Client: The surface in question lies on exodeoxyribonuclease III from Bacteroidota, where strands and neighbouring helices form a patch that a nanobody covers. These are the two starting sequences, each numbered sequentially along its chain.
Target, possibly one domain of the enzyme: MVKENMKIISYNVNGIRAALKKDFIGWLKSANPDVICLQETKAMKEQLDLEVFEEAGYIYNYWYSAQKKGYSGVAILSKIEPNHVEFGTGIESMDFEGRNIRADFDGVSVMSYICHREQTVRD
Starting binder: QVQLQESGGGLVQAGGSLRLSCAASGSIYSILSMGWYRQAPGKQRELVAHSRSSGSTNYADSVKGRFTISRDNAKNTVYLQMNSLKPEDTAVYYCNAMILPSPTTASVYWGQGTQVTVSS

Backbone model:
Amino acid sequence: MVKENMKIISYNVNGIRAALKKDFIGWLKSANPDVICLQETKAMKEQLDLEVFEEAGYIYNYWYSAQKKGYSGVAILSKIEPNHVEFGTGIESMDFEGRNIRADFDGVSVMSYICHREQTVRD
Amino acid sequence: QVQLQESGGGLVQAGGSLRLSCAASGSIYSILSMGWYRQAPGKQRELVAHSRSSGSTNYADSVKGRFTISRDNAKNTVYLQMNSLKPEDTAVYYCNAMILPSPTTASVYWGQGTQVTVSS
């Protein structure tokens, strides 16, 4: 199936569970993108009730979480089934922190990612 | 290589039942989802039923209450139990699955399709 005009949104949720409490689903239904890329999800997918996204039409959803709880994390939620999904970049340092997913559709690829933050002072 | 094989299609009278099966084989690290789509002549392929590894399912409104998707994870097999069949259910039914043959890379795979014909 080919979709020639896709509405794509990128959105930093800064904690998907907090966003859900603030009616993220209501906003998502109103904005009605074909594909939405989330950053800073800060949750393991096992902590989420995925049905809320699926009932809004995003039955194709892919989550890549950091190993460290409450840190980083990206997702792609889609009304359209992708042909291919890549979790991570193949660069090991980036792939431990849940920073990148790519979904490939007919004619377009969509990447949800978090840029690596430069640290100039040790924490 | 991953392959999907459907079976169970055929000709059935309206009001009857069929059970479709689809088995995934080959190099499989993980299966994220399996589902059934259908395409009638001259129409676009549409989702019929979708099952995720988490156990959640989704159905097209036109089949809710009549069709049931289920999985046997030990056999990497998905089923579609189709009850109370109607002539408008006539279509080629396709199995698909989003499968990781390796830990980081998932692809969608499609079966070749099985014909379901519902006569009045």
């Amino acid at each position: 199936m080919v979709k020639e005009n896709m509405k794509i949104i990128s959105y930093n949720v800064n904690g998907i569970r907090a966003a859900l409490k603030k009616d993220f689903i209501g906003w998502l239904k109103s904005a009605n993108p074909d594909v939405i890329c989330l950053q800073e999800t800060k949750a393991m997918k096992e902590q989420l009730d995925l049905e809320v996204f699926e009932e809004a039409g995003y039955i194709y959803n892919y989550w890549y979480s950091a190993q460290k709880k409450g840190y980083s994390g990206v997702a792609i939620l889609s009304k359209i089934e992708p042909n291919h999904v890549e979790f991570g970049t193949g660069i090991e340092s980036m792939d431990f922190e849940g920073r990148n997913i790519r979904a490939d559709f007919d004619g377009v690829s969509v990447m949800s990612y978090i840029c690596h933050r430069e640290q100039t002072v040790r924490d | 290589q991953v392959q999907l094989q459907e079976s169970g299609g055929g000709l059935v009278q309206a009001g009857g039942s069929l059970r479709l099966s689809c088995a995934a084989s080959g190099s499989i690290y993980s299966i994220l989802s399996m589902g059934w789509y259908r395409q009638a002549p001259g129409k676009q392929r549409e989702l019929v039923a979708h099952s995720r590894s988490s156990g959640s399912t989704n159905y097209a409104d036109s089949v809710k209450g009549r069709f049931t998707i289920s999985r046997d994870n030990a056999k990497n097999t998905v089923y579609l139990q189709m009850n109370s069949l109607k002539p408008e259910d006539t279509a080629v039914y396709y199995c698909n699955a989003m499968i990781l043959p390796s830990p980081t890379t998932a692809s969608v795979y499609w079966g070749q399709g099985t014909q379901v014909t519902v006569s009045s």
What does the binder meet there?

Consultant: It meets a mixed surface. The target offers aromatic and greasy side chains (Ile59, Tyr60, Tyr62, Phe87), a strand edge from Asn83 to Phe87, and many acids, among them Glu54, Glu81, Glu86 and Asp95, with Lys45 as a basic exception. In the starting binder, CDR3 residues 104 to 108 run along that strand edge with backbone hydrogen bonds. Arg52 in CDR2 forms a salt bridge with the target's Glu54, and Leu32 in CDR1 rests against Tyr62 and Phe87. What is described here, structures and outcomes alike, is computed, not observed in an experiment.

Client: The starting design is the first template. Take a candidate with two CDR3 substitutions, N96H and T105K. Would you expect them to help this binder engage the target?

Consultant: No, the pair is predicted to hinder engagement. Asn96 hydrogen-bonds to the target's Glu81, and His96 keeps that bond while also lying against the same residue. Thr105 touches His84 and hydrogen-bonds to Glu86; Lys105 keeps only contact with Glu86. The visible loss is at 105, but the pair cannot be split. The template stays.

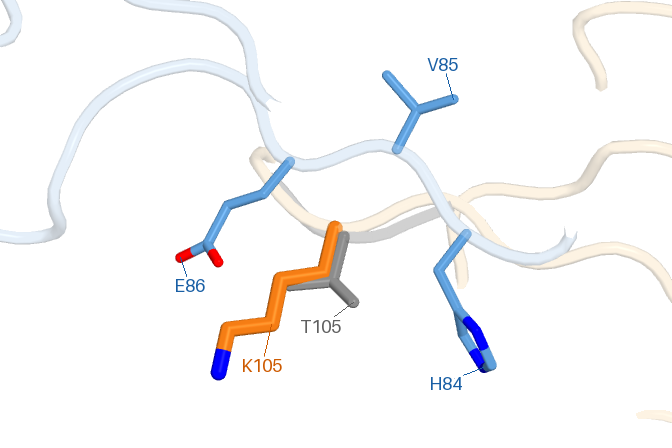
T105K beside the target's His84, Val85 and Glu86, with the old side chain gray, the new one orange and the target's residues blue. Only one of the repeated predictions is pictured each time, with dashes for its possible hydrogen bonds; the discussion ignores those that don't recur across predictions.

Client: Next, L32I in CDR1 with L100P in CDR3. Does this pair make the binder stick better to the target?

Consultant: No, it is predicted to make binding worse. Leu32 sits against the target's Tyr62 and Phe87, while Ile32 holds no lasting contact. Position 100 touches nothing steadily before or after. Elsewhere, Met98 loses Pro82, and Thr105 loses its contacts with Glu86. Less greasy contact with the two aromatic residues probably contributes, though L100P may matter too. The template is unchanged.

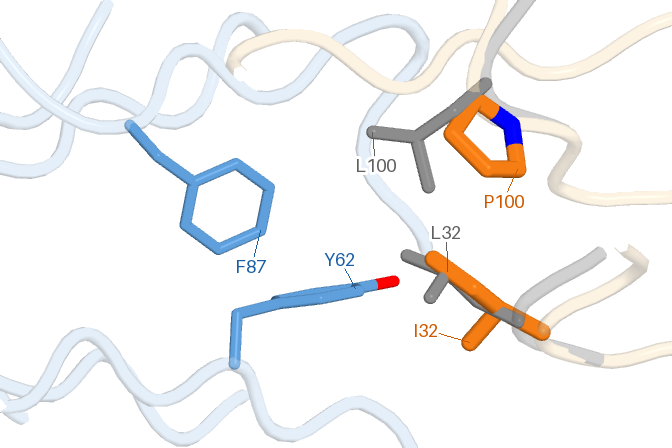
L32I and L100P, with the target's Tyr62 and Phe87.

Client: Now two neighbours in CDR3, T105D and A106S. Is this candidate an upgrade over the template for binding?

Consultant: No, it's predicted to be a large downgrade. Thr105 hydrogen-bonds to the target's Glu86, and Ala106 uses its backbone to bond with His84 and Val85. With both substitutions, the model no longer settles on a reliable placement, so there are no new contacts to interpret. Asp105 would bring a negative charge towards Glu86, a likely handicap, but A106S changes at the same time. The template stays.

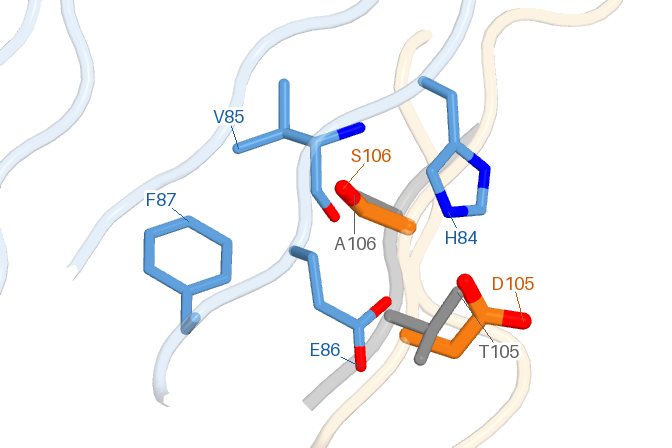
T105D and A106S laid onto the earlier design's pose, with the target's His84, Val85, Glu86 and Phe87.

Client: The same two positions again, this time T105N and A106K. Is it true, as my colleague thinks, that this variant binds the target more poorly than the template?

Consultant: Yes, your colleague is right as far as the prediction goes, and the drop is large. The contacts at stake are the same: Thr105 with the target's Glu86, and the backbone of residue 106 with His84 and Val85. Again no dependable placement emerges. Lys106 is far longer than alanine and may not fit against the strand, but T105N cannot be cleared. The template remains in place.

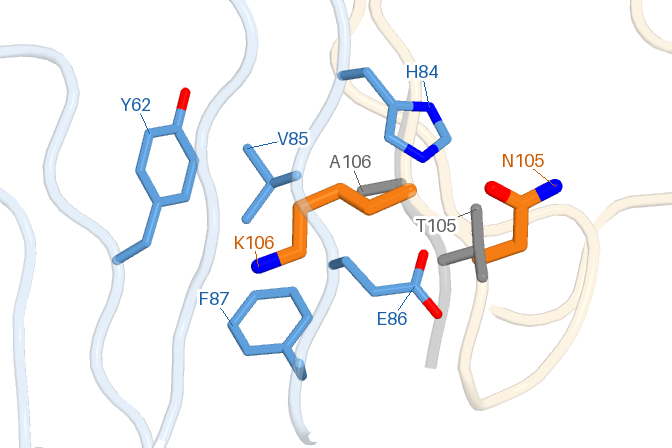
T105N and A106K laid onto the earlier design's pose, with the target's Tyr62, His84, Val85, Glu86 and Phe87.

Client: Moving to CDR2, consider H50F with R52K. Would you expect the pair to help the binder engage the target?

Consultant: No, engagement seems unaffected in the prediction. His50 rests on the target's Ile59, and Phe50 shifts to Tyr60. Arg52 has a salt bridge with Glu54 and hydrogen bonds to Asn61 and to the backbones of Ile59 and Asn61. Lys52 keeps the salt bridge and the bond to Ile59's backbone, but not the bonds to Asn61. The retained positive charge plausibly preserves much of the value here. The template carries on as before.

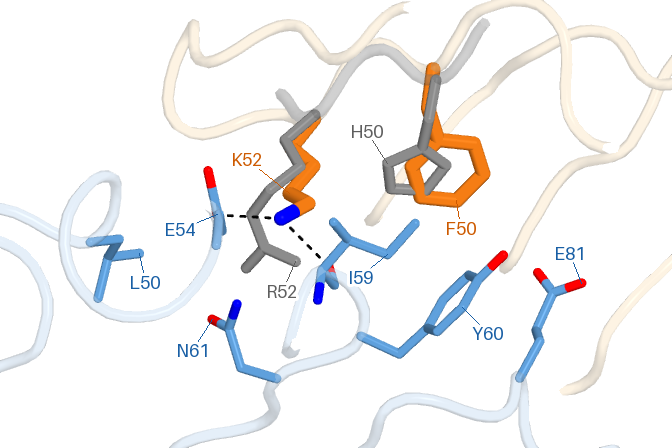
H50F and R52K, with the target's Leu50, Glu54, Ile59, Tyr60, Asn61 and Glu81.

Client: The next candidate pairs N58F in CDR2 with A106T in CDR3. Does it make the binder stick better to the target?

Consultant: No, binding is predicted to become far worse. Asn58 lies against the target's Ile59, and Ala106 makes its backbone bonds to His84 and Val85. The variant has no trustworthy modelled position, so neither new side chain can be assigned contacts. Threonine is bulkier than alanine, which may be awkward beside the strand, but this candidate alone does not separate the two substitutions. The template stays.

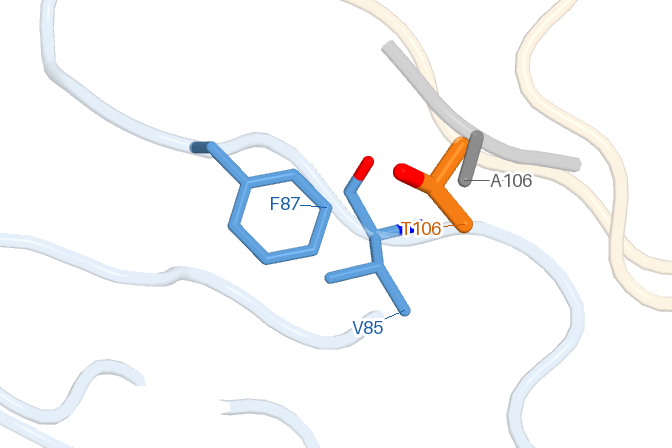
A106T laid onto the earlier design's pose, with the target's Val85 and Phe87.

Client: Consider T104R and V108L, at either end of the CDR3 stretch along the strand. Is this an upgrade over the template?

Consultant: Yes, it's a predicted upgrade. Residue 104 keeps its backbone bond with the target's Phe87, and the new arginine adds a salt bridge with Asp95. Residue 108 keeps its backbone bond with Asn83, while the larger leucine touches Glu81 as well as Asn83. Opposite charges probably favor Arg104, though the gain belongs to the pair. Both substitutions are carried forward in the new template.

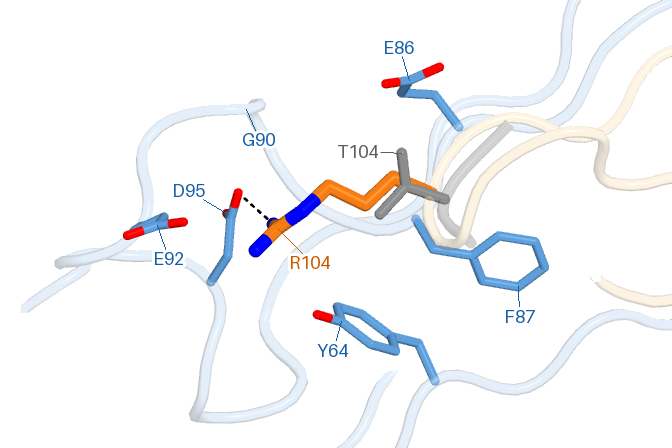
T104R, with the target's Tyr64, Glu86, Phe87, Gly90, Glu92 and Asp95.

Client: On that new template, N58F returns, now with T105K. Is it true, as my colleague thinks, that this variant binds more poorly than the template?

Consultant: No, binding is predicted to be comparable. Phe58 stays against the target's Ile59, as Asn58 does. Lys105 still touches Glu86 but gives up threonine's hydrogen bond. Meanwhile Arg104 gains a salt bridge with Glu86, and Arg52 gains contact with Asn61. Those gains may offset the lost bond. The template is kept.

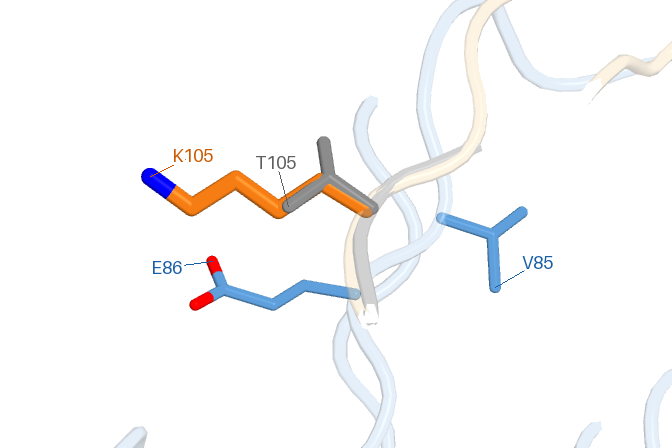
T105K, with the target's Val85 and Glu86.

Client: Now L32W in CDR1 with A106I in CDR3. Would you expect them to help the binder engage the target?

Consultant: No, they are predicted to hinder engagement badly. Trp32 keeps leucine's contacts with the target's Tyr62 and Phe87. Ile106 retains the backbone bond with Val85, adds one to His84, and touches Tyr62, Val85 and Phe87. Against that, Met98 loses Pro82 and Thr105 loses its packing on Glu86. The listed contacts do not explain so large a drop; crowding from two bulkier side chains is only a possibility. The template stays.

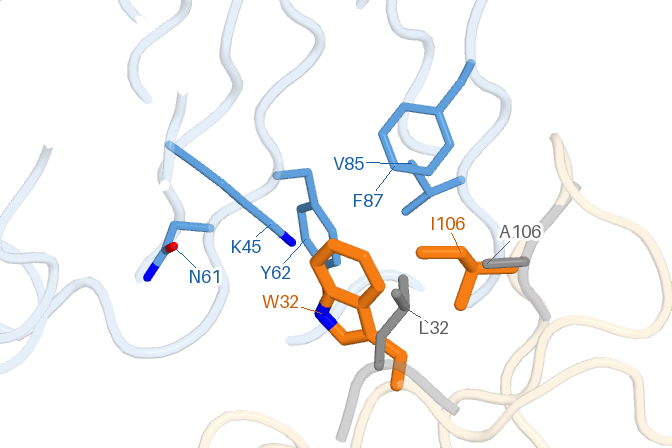
L32W and A106I, with the target's Lys45, Asn61, Tyr62, Val85 and Phe87.

Client: Two more CDR3 substitutions: A106M and L108H. Does the pair make the binder stick better?

Consultant: No, it is predicted to make binding far worse. Ala106 has its backbone bond with the target's Val85; Leu108 touches Glu81 and Asn83 and bonds to Asn83 through its backbone. The variant cannot be placed with confidence. Methionine adds bulk at 106 and histidine removes a greasy side chain at 108, so either could be costly. The template is unchanged.

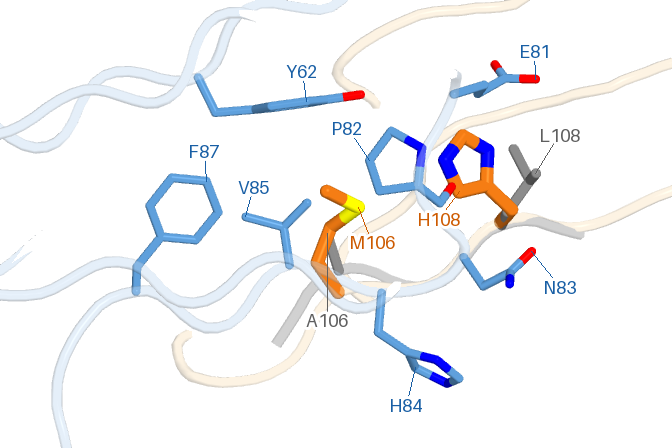
A106M and L108H laid onto the earlier design's pose, with the target's Tyr62, Glu81, Pro82, Asn83, His84, Val85 and Phe87.

Client: What about H50I in CDR2 with L108F in CDR3? Is it an upgrade over the template?

Consultant: No, it's a large predicted downgrade. In the current template, His50 rests on the target's Tyr60, and Leu108 meets Glu81 and Asn83. With both substitutions, the model gives no placement firm enough to read contacts from. Phenylalanine may be too bulky for position 108, but H50I could share the blame. The template holds.

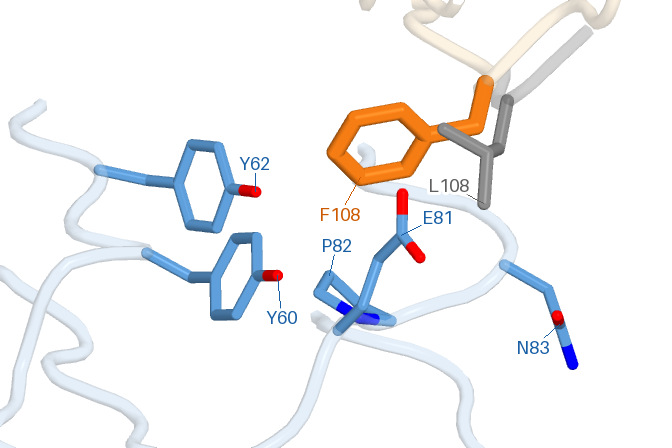
L108F, with the target's Tyr60, Tyr62, Glu81, Pro82 and Asn83.

Client: Now H50V in CDR2 with N96D in CDR3. Is it true, as my colleague thinks, that this variant binds more poorly than the template?

Consultant: No, binding is predicted to be comparable. Val50 only grazes the target's Ile59, where His50 rests on Tyr60. Asp96 loses asparagine's hydrogen bond to Glu81 and places a negative charge near another. On contacts alone a loss would seem likely, so they do not explain the level result. The template stays.

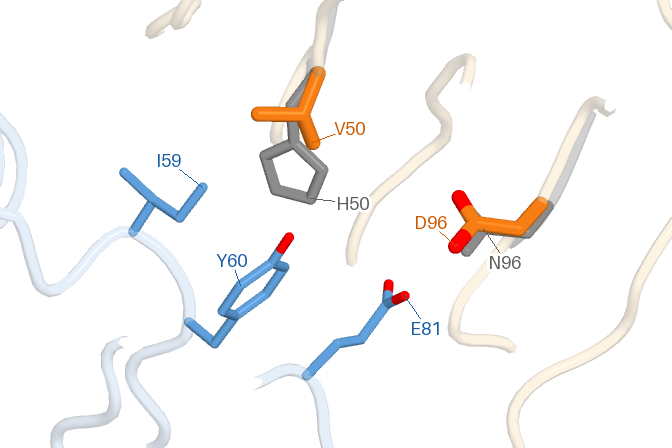
H50V and N96D, with the target's Ile59, Tyr60 and Glu81.

Client: Take R52H in CDR2 with N96H in CDR3. Would you expect the pair to help the binder engage the target?

Consultant: No, it is predicted to hinder engagement. Arg52 has the salt bridge with the target's Glu54 and several hydrogen bonds around Ile59 and Asn61, despite sitting near the like-charged Lys45. His52 keeps only a bond to Asn61. His96 still bonds to Glu81, while Ser107 loses its bond to His84. Losing the salt bridge is a likely cost, though N96H changes too. The template remains.

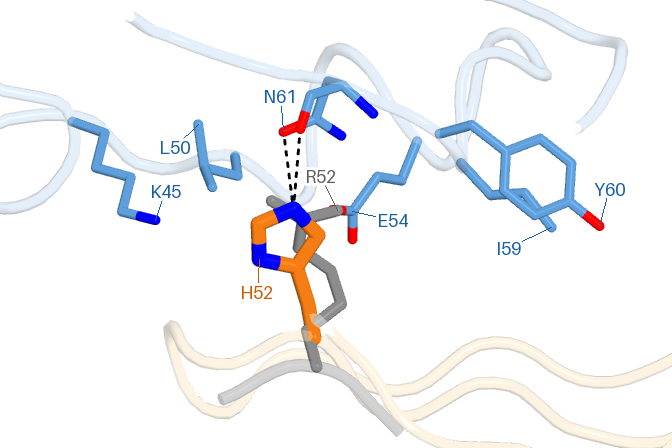
R52H, with the target's Lys45, Leu50, Glu54, Ile59, Tyr60 and Asn61.

Client: Next come N58Y in CDR2 and A106H in CDR3. Does this candidate stick better to the target?

Consultant: No, binding is predicted to be far worse. Tyr58 still lies against the target's Ile59. His106 keeps the backbone bond with Val85 and adds contact with Phe87, and Arg104 gains contact with Gly90. However, Met98 loses Tyr62, and Thr105 loses its hydrogen bond to Glu86. Histidine's extra bulk at 106 may disturb its neighbours, but the pair remains unresolved. The template stays.

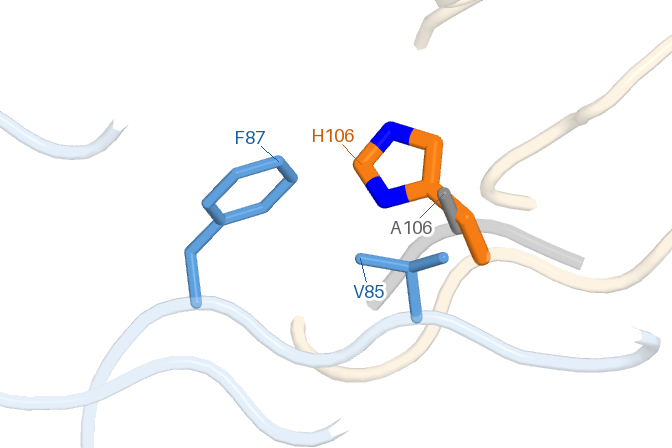
A106H, with the target's Val85 and Phe87.

Client: Two CDR2 serines that touch nothing steadily are replaced: S53D and S54T. Is this an upgrade over the template?

Consultant: Yes, it's a predicted upgrade. Asp53 forms a salt bridge with the target's Lys45, and Thr54 makes a marginal contact with Leu50. Asn58, itself unchanged, gains a hydrogen bond to Glu54. An acid facing this lysine is a sensible charge match and probably helps, although S54T is not tested separately. Both substitutions join T104R and V108L in the new template.

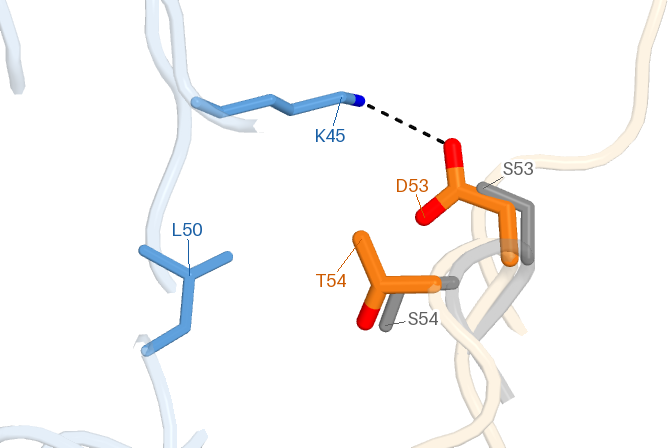
S53D and S54T, with the target's Lys45 and Leu50.

Client: On this template, N96D returns with L108F, both in CDR3. Is it true, as my colleague thinks, that the variant binds more poorly than the template?

Consultant: Yes, your colleague's view matches the prediction, and the loss is large. Asp96 again swaps a hydrogen bond for like charge near the target's Glu81. Phe108 keeps the backbone bond with Asn83 and contact with Glu81, but no longer packs against Asn83. Asn58 also loses its bond to Glu54. Since N96D sits in an earlier pair that holds level, L108F is the likelier problem, perhaps through its bulk. The template stays.

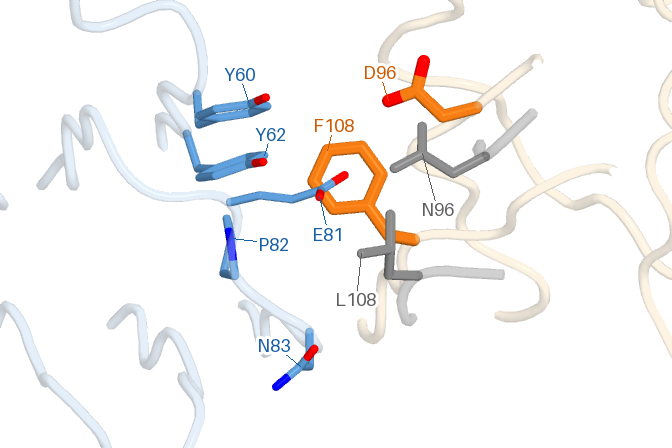
N96D and L108F, with the target's Tyr60, Tyr62, Glu81, Pro82 and Asn83.

Client: Finally for CDR1, Y29F with S30G. Would you expect them to help the binder engage the target?

Consultant: No, engagement seems unaffected in the prediction. Neither residue has a steady contact with the target before or after, which fits the level result. The template is retained.

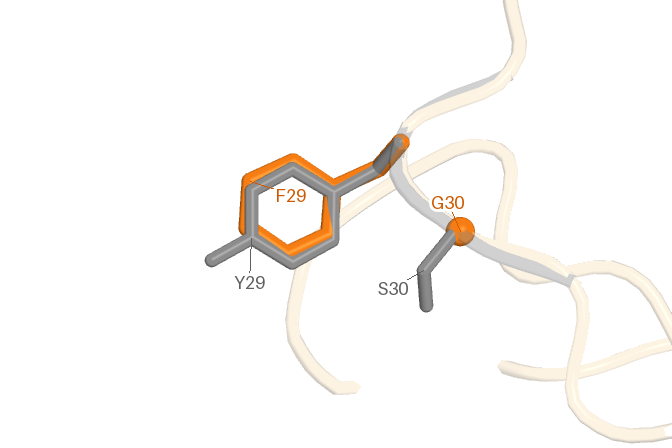
Y29F and S30G, with no target residue close enough to be drawn.

Client: Which design stands as the best, and how does it compare with the start?

Consultant: It is the template carrying S53D, S54T, T104R and V108L, predicted to bind far better than the starting design.
Best design: QVQLQESGGGLVQAGGSLRLSCAASGSIYSILSMGWYRQAPGKQRELVAHSRDTGSTNYADSVKGRFTISRDNAKNTVYLQMNSLKPEDTAVYYCNAMILPSPRTASLYWGQGTQVTVSS

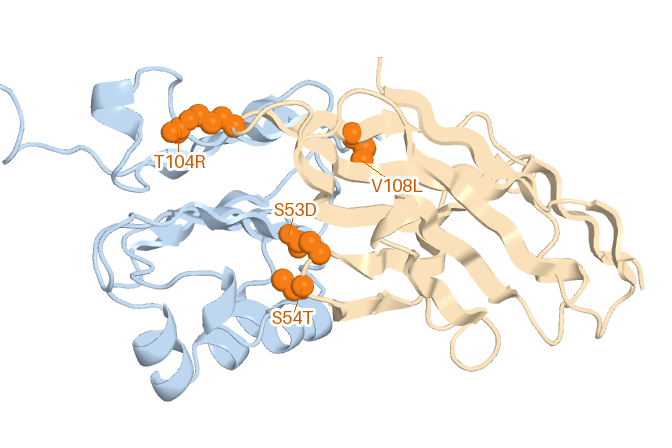
The whole final complex, with the target pale blue, the binder pale orange, and the side chains that differ from the start as orange spheres.

Client: What, then, does this target want from a binder?

Consultant: The predictions favor charge matching around a well-fitted CDR3. Position 52 wants a positive side chain for the target's Glu54: lysine appears in a level pair, histidine in a worse one. Arginine at 104 suits Asp95, and aspartate at 53 suits Lys45, though each arrives with a partner.

Along the strand edge, keep alanine at 106. All six replacements there fall in pairs predicted far worse, so the pattern is strong even though no single substitution is isolated. At 108, leucine is favored; phenylalanine twice and histidine once appear in pairs that fare far worse. Threonine at 105 is a safe choice for Glu86. Lysine gives mixed results, and aspartate is best avoided on charge grounds, though it is tried only alongside A106S.

At 32, a greasy side chain suits Tyr62 and Phe87, with leucine the safest choice. Asparagine at 96 bonds to Glu81; its replacements give mixed results. Positions 50 and 58 look more forgiving, since phenylalanine at either one appears in a level pair. Above all, avoid adding bulk at 106 or giving up the positive charge at 52.